Side-chain replacements in a minibinder against a helix-turn-helix transcriptional regulator

The target is a helix-turn-helix transcriptional regulator, or possibly one domain of it.

Target sequence: MHDEQRTEQVFVAGTDNVINVPVESTPPHCNWHRADILCAIRKAGSSLSALSREAGLSSSSLSNVFYRPWPRAERIIAEFLDKDPAEIWPERYR

Starting binder sequence: HERRVRRALRRALRALDRAQGRVGAPVPARRFRRFRRAFRRFVRLIKKSPRAERKYRGHGDFLADNLRDLAGRVQ

Structure prediction before any mutation:
């Protein structure tokens, strides 16, 4: 069983050095990937379906946020993660 | 029936996309009315079958909430 770490090599200008940079640190102006959002929710002790039910919605409802703007769902998720929705979906709040 | 429901869902989602613009932006009344009409058709179709109502409840919640949000921003 092999552990794989996703990195990309970045040549440091003006040196002979090449460093490995984690891919996750790259897109500061893009929406978070859905996997990262789901992971953050799980690490904070909940799940998308649990947040959906707590909001009075069906357990599958909040997943629609990944496909189209949904301000209420964006607020629910962002507040749970102690962030603003624009930090998670910057492309939707420009 | 399933095919008809999926078509109604796609039309409601398209109408939403046309009405919604950036988050918080004003919504033209004509585009809101088109979305509301498409949403009502979708709901009518899923209500014809308990299975369809269960399967599409998540989309129903999403669309109903957006209808409420847009209604508050119509100009």

The structures and effects described here are all computed predictions, and none has been checked by experiment.

The first mutant carries L13→Y in helix 1 of the binder, and its predicted binding is weaker than that of the starting design. Leucine lies against R68, in a target loop. With tyrosine the binder cannot be placed reliably, which suggests that a large, rigid ring fits poorly beside this arginine.

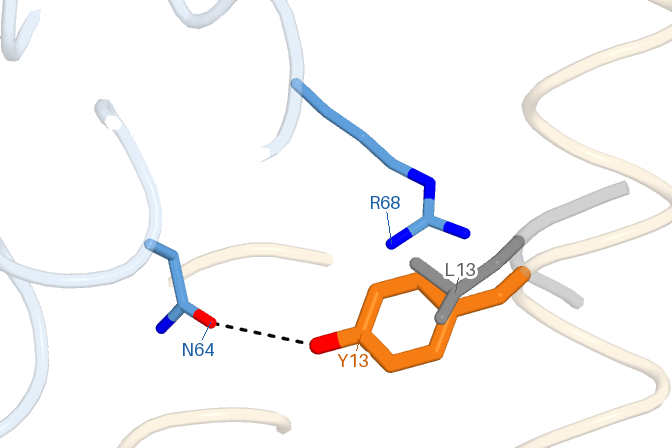
L13→Y near target N64 and R68, with the old side chain in gray, the new one in orange and target residues in blue. In every panel, a dashed line is a polar contact in that particular model; the discussion ignores those that don't recur across predictions.

Next, L13→F is paired with F62→N in helix 3, and predicted affinity falls sharply. Besides the leucine's contact with target R68, the starting design has F62 resting against target N64, R68 and W70. A small, polar asparagine would cover that surface poorly, but the mutant's binding geometry is uncertain, and the two replacements cannot be judged separately.

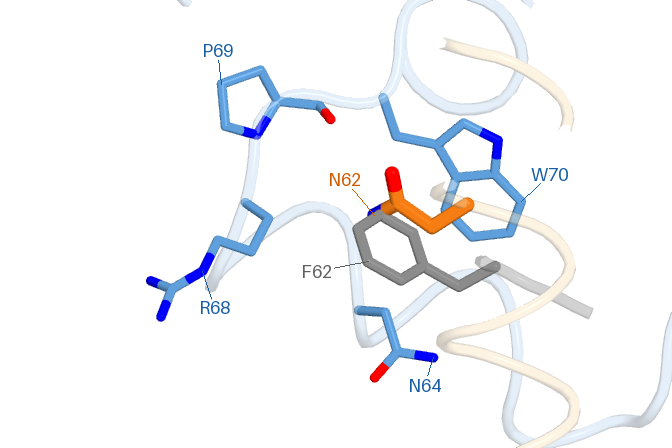
F62→N, with target N64, R68, P69 and W70.

L13→R is expected to hurt badly. It puts a positive charge where leucine meets the positive target R68, so repulsion is a plausible cause, although no dependable bound structure emerges to confirm it. Together with the tyrosine result, this points to a preference for a compact aliphatic side chain.

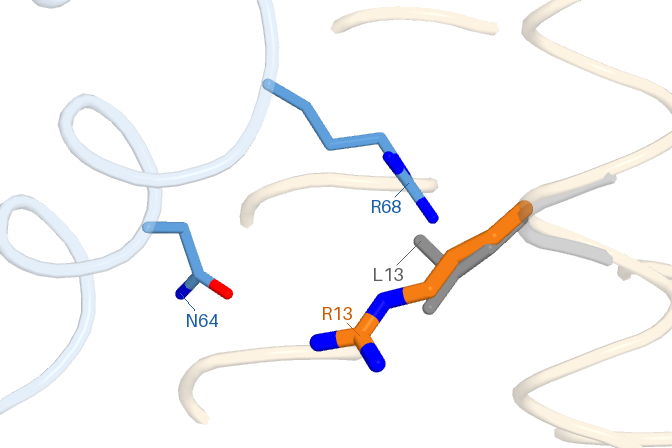
L13→R, with target N64 and R68.

With D17→P, one turn further along helix 1, predicted affinity decreases steeply. The aspartate touches target R68 and forms a salt bridge with it. Proline has no charge and lacks the backbone NH that a helix needs, and either could explain why the mutant finds no well-defined position on the target.

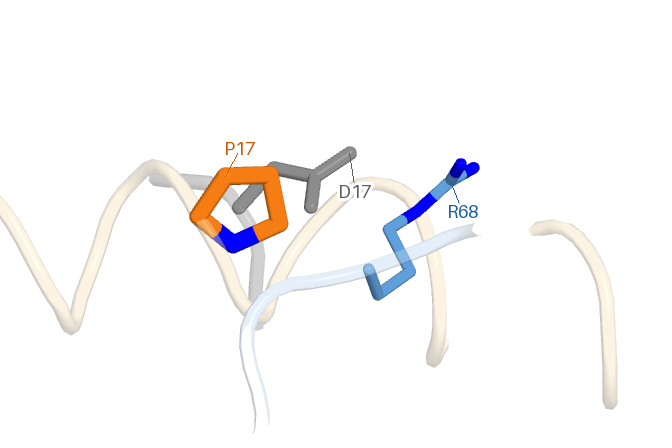
D17→P, with target R68.

D61→N, in helix 3, is far inferior by the score. The aspartate sits against target L57 and S61, and hydrogen bonds to S61 and the backbone of S58. Asparagine is nearly the same size, yet the complex becomes uncertain. The site probably favors a charged carboxylate, whose oxygens both accept hydrogen bonds.

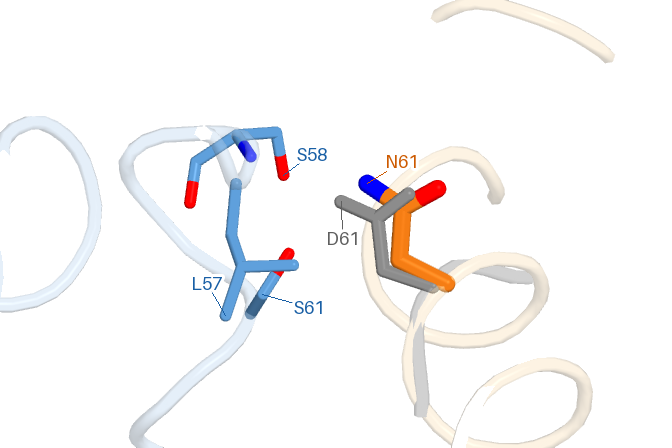
D61→N, with the mutant overlaid on the earlier design's pose beside target L57, S58 and S61.

In the loop after helix 1, R22→G makes predicted binding weaker. The arginine hydrogen bonds to the backbone of target R94, whereas glycine makes no lasting contact. Its neighbors let go as well: binder Q20 loses its hydrogen bond and side-chain contact with target P69, and binder V23 leaves target P71. Glycine's flexibility may loosen the whole loop.

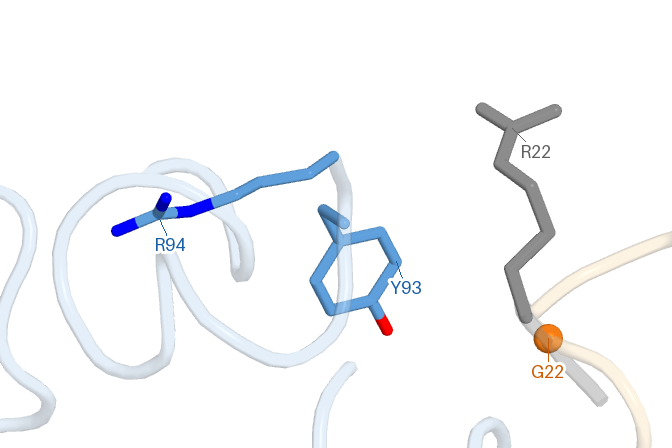
R22→G, with target Y93 and R94.

Combining L13→H in helix 1 with Q20→M in the loop lowers predicted affinity. Histidine puts another ring in place of the leucine beside target R68, and methionine cannot reproduce the glutamine side chain's hydrogen bonding at the backbone of target P69. The mutant has no reliable placement, and either replacement could be responsible.

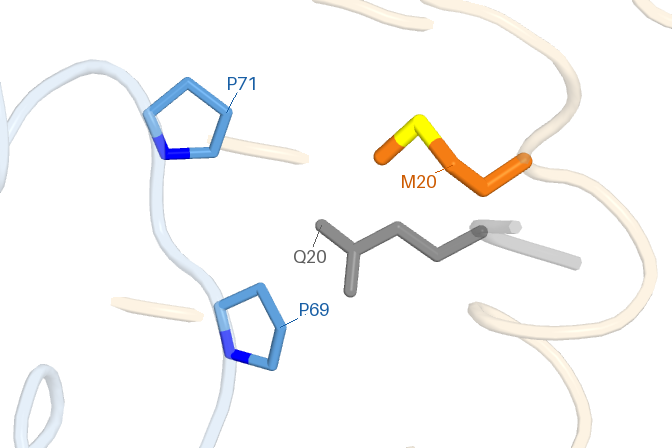
Q20→M, with target P69 and P71.

For D61→Y, predicted binding is much weaker. A bulky ring replaces the short carboxylate that bonds to target S58 and S61, and the bound arrangement is again unresolved. As with asparagine, losing the charged acceptor is a likely cause, perhaps made worse by crowding. The starting design is still the incumbent.

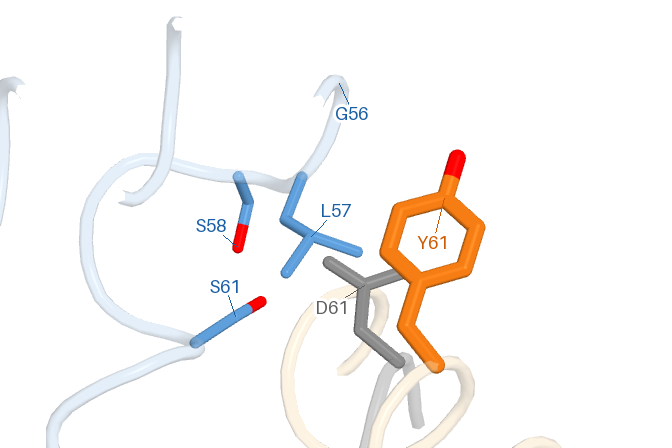
D61→Y, with target G56, L57, S58 and S61.

G21→S in the loop comes together with F62→M in helix 3, and predicted affinity rises greatly. Neither residue at position 21 holds a contact with the target, and methionine meets the same target N64, R68 and W70 as phenylalanine did.

The differences lie nearby. Binder L16 now touches target R68, binder D17 lies less closely against that arginine while keeping its salt bridge, and binder N66 hydrogen bonds to the backbone of target P69. Flexible methionine may let the helices settle, and serine may steady the loop, but this mutant cannot divide the credit. It becomes the incumbent, with both replacements carried forward.

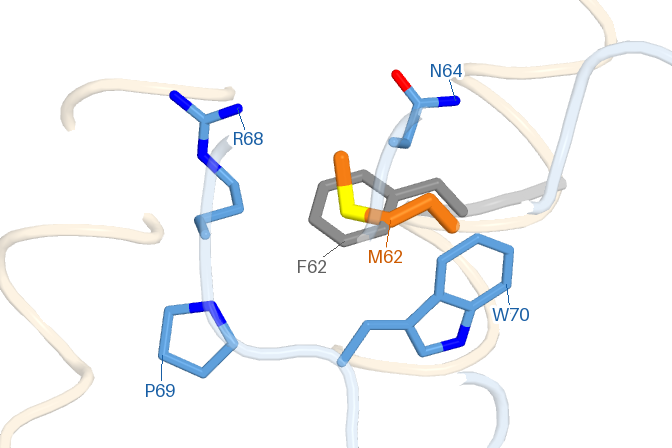
F62→M, with target N64, R68, P69 and W70.

Adding V23→Q in the loop and D61→G in helix 3 is expected to hurt. Valine lies against target P71, R92 and Y93. Glutamine still reaches P71 and Y93 and preserves a backbone-to-backbone hydrogen bond with R92, but no longer nestles against that residue. Glycine gives up all of the aspartate's contacts with target L57, S58 and S61. That loss fits the other results at position 61, though the glutamine may contribute too.

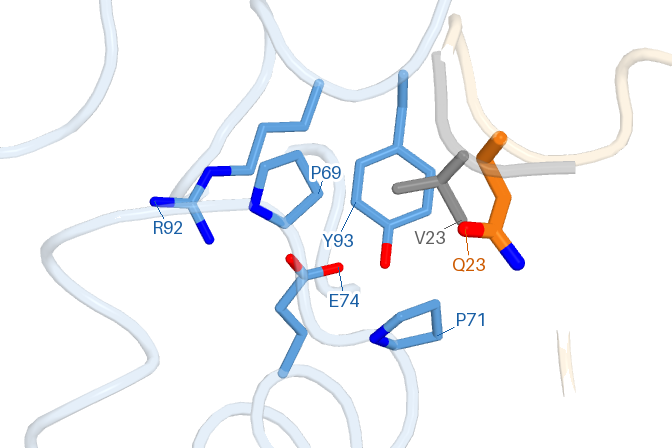
V23→Q, with target P69, P71, E74, R92 and Y93.

Predicted affinity increases with N66→T, in helix 3. The asparagine's hydrogen bond to the backbone of target P69 gives way to contact between threonine and target W70. Threonine's methyl group may suit the indole ring, while an exposed hydrogen bond, which competes with water, can be worth little. This mutant is the new incumbent.

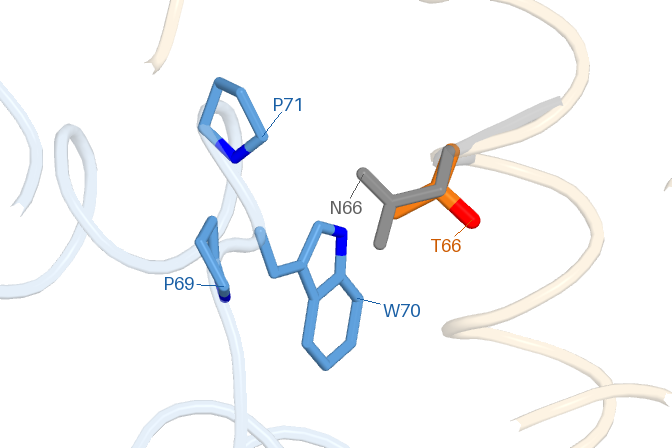
N66→T, with target P69, W70 and P71.

G60→Y, also in helix 3, gives stronger predicted binding. Neither glycine nor tyrosine makes a persistent contact with the target, but binder D65 now lies closely against target R72. The effect is presumably indirect: glycine is a poor helix former, and replacing it may firm up the helix that carries D61, M62 and D65. Y60 joins the incumbent.

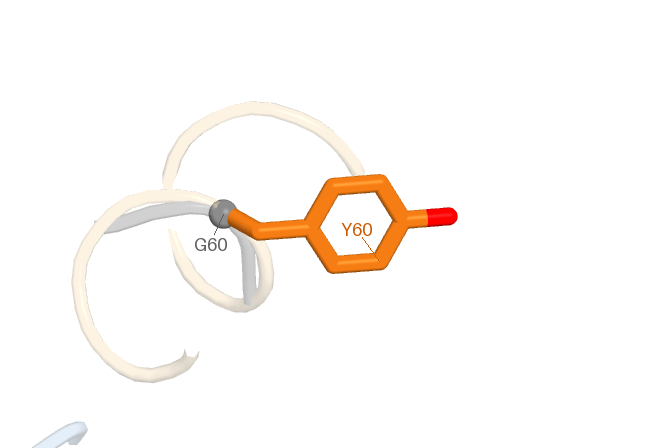
G60→Y, with no target residue near enough to draw.

The reversion M62→F is inferior by the score. Phenylalanine still touches target N64, R68 and W70, and binder D17 moves back against R68. However, binder L16 loses target R68, Q20 loses its hydrogen bond to target P69, and R22 no longer lies along target R94. This mutant isolates position 62 and shows that methionine contributes in this background, probably because its pliable chain lets the rest of the interface close up. It does not tell us what S21 adds.

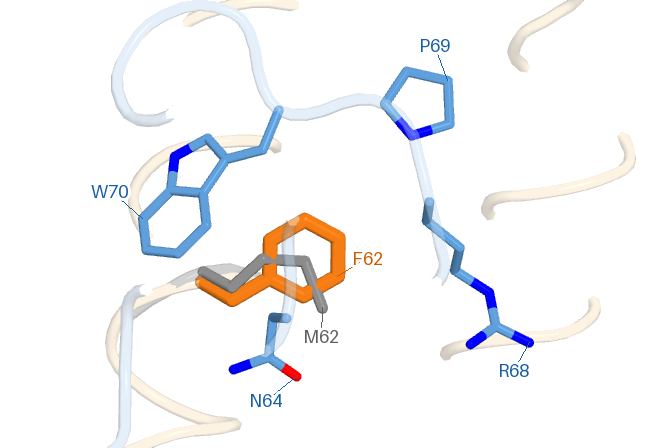
M62→F, with target N64, R68, P69 and W70.

Late in helix 1, A19→V decreases predicted affinity. Neither side chain engages the target, yet binder T66 loses contact with target W70. Valine branches close to the backbone and suits a helix less well than alanine, so it may shift the binder's own structure.

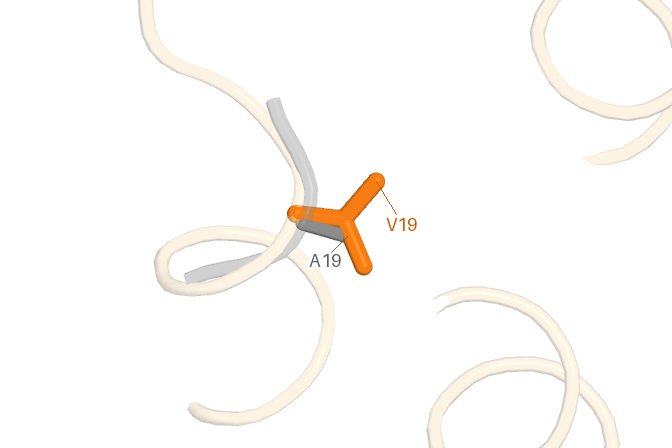
A19→V, with no target residue within drawing range.

H59→Y, in helix 3, leaves predicted binding essentially unchanged. Histidine only grazes target N64, and tyrosine makes fuller contact with it, but binder D65 loses its close fit against target R72. The gain and the loss may cancel, and the incumbent keeps H59.

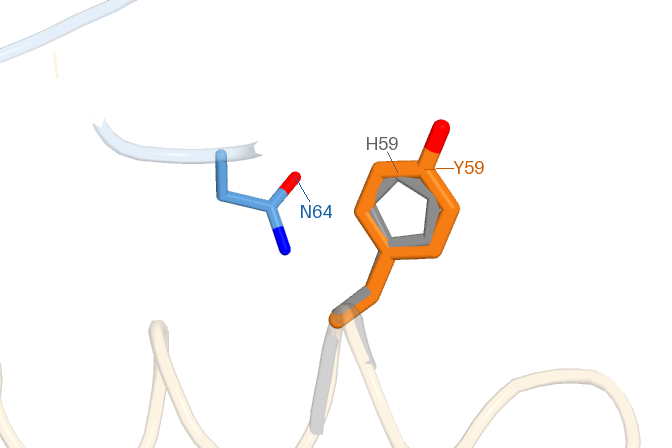
H59→Y, with target N64.

When A19→V in helix 1 is combined with F39→L in helix 2, predicted affinity falls. Neither position has a stable target contact before or after, and binder T66 again comes away from target W70. The result resembles that of A19→V alone, so the smaller leucine offers no evident rescue, and its own effect remains unknown.

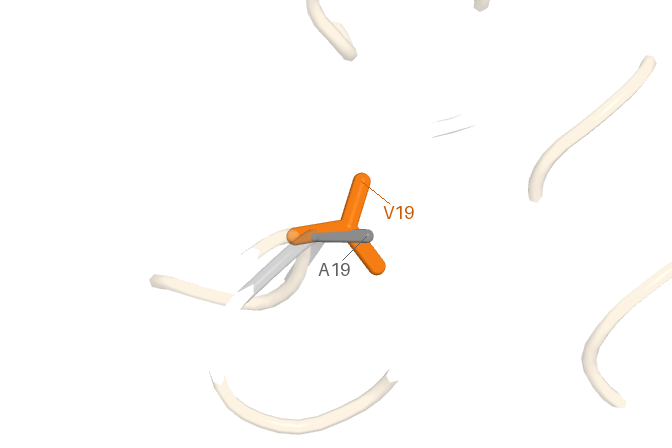
A19→V in the double mutant, with no target residue close enough to show.

The best design overall is the incumbent carrying G21→S, G60→Y, F62→M and N66→T. Its predicted binding is much stronger than that of the starting design, and its interface is modelled with confidence.

Final binder sequence: HERRVRRALRRALRALDRAQSRVGAPVPARRFRRFRRAFRRFVRLIKKSPRAERKYRGHYDMLADTLRDLAGRVQ

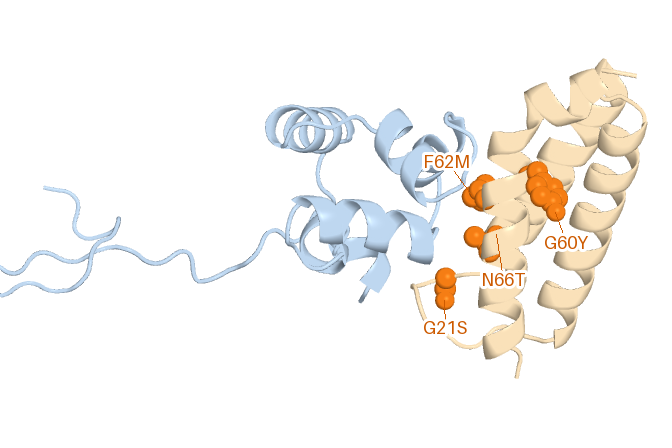
The whole final complex, with the target in pale blue, the binder in pale orange and the side chains that differ from the start as orange spheres.

The predictions favor a binder that surrounds target R68 and W70 with nonpolar surface and well-placed acids. From helix 1, L13 and L16 supply aliphatic contact with R68, and D17 supplies the opposite charge. From helix 3, flexible M62 is preferred to phenylalanine against target N64, R68 and W70, and T66 is preferred to asparagine beside W70. Binder D65, never varied here, hydrogen bonds to target W70 and forms a salt bridge with target R72.

On one flank, the predictions favor the short carboxylate of binder D61 at target S58 and S61, with binder R57 touching target S58 and the backbone of binder G58 bonding to target N64. On the other, the binder's loop offers polar Q20 and R22 to the backbone of target P69 and R94, and small, nonpolar V23 to target P71, R92 and Y93. The evidence for Q20 and V23 comes only from their contacts and from double mutants.

The predictions argue against rings or a positive charge at binder position 13, proline at 17, glycine at 22 and loss of the acid at 61. Positions that do not touch the target matter too: tyrosine is favored over glycine at 60 and alanine over valine at 19, probably because they keep the contacting side chains in place.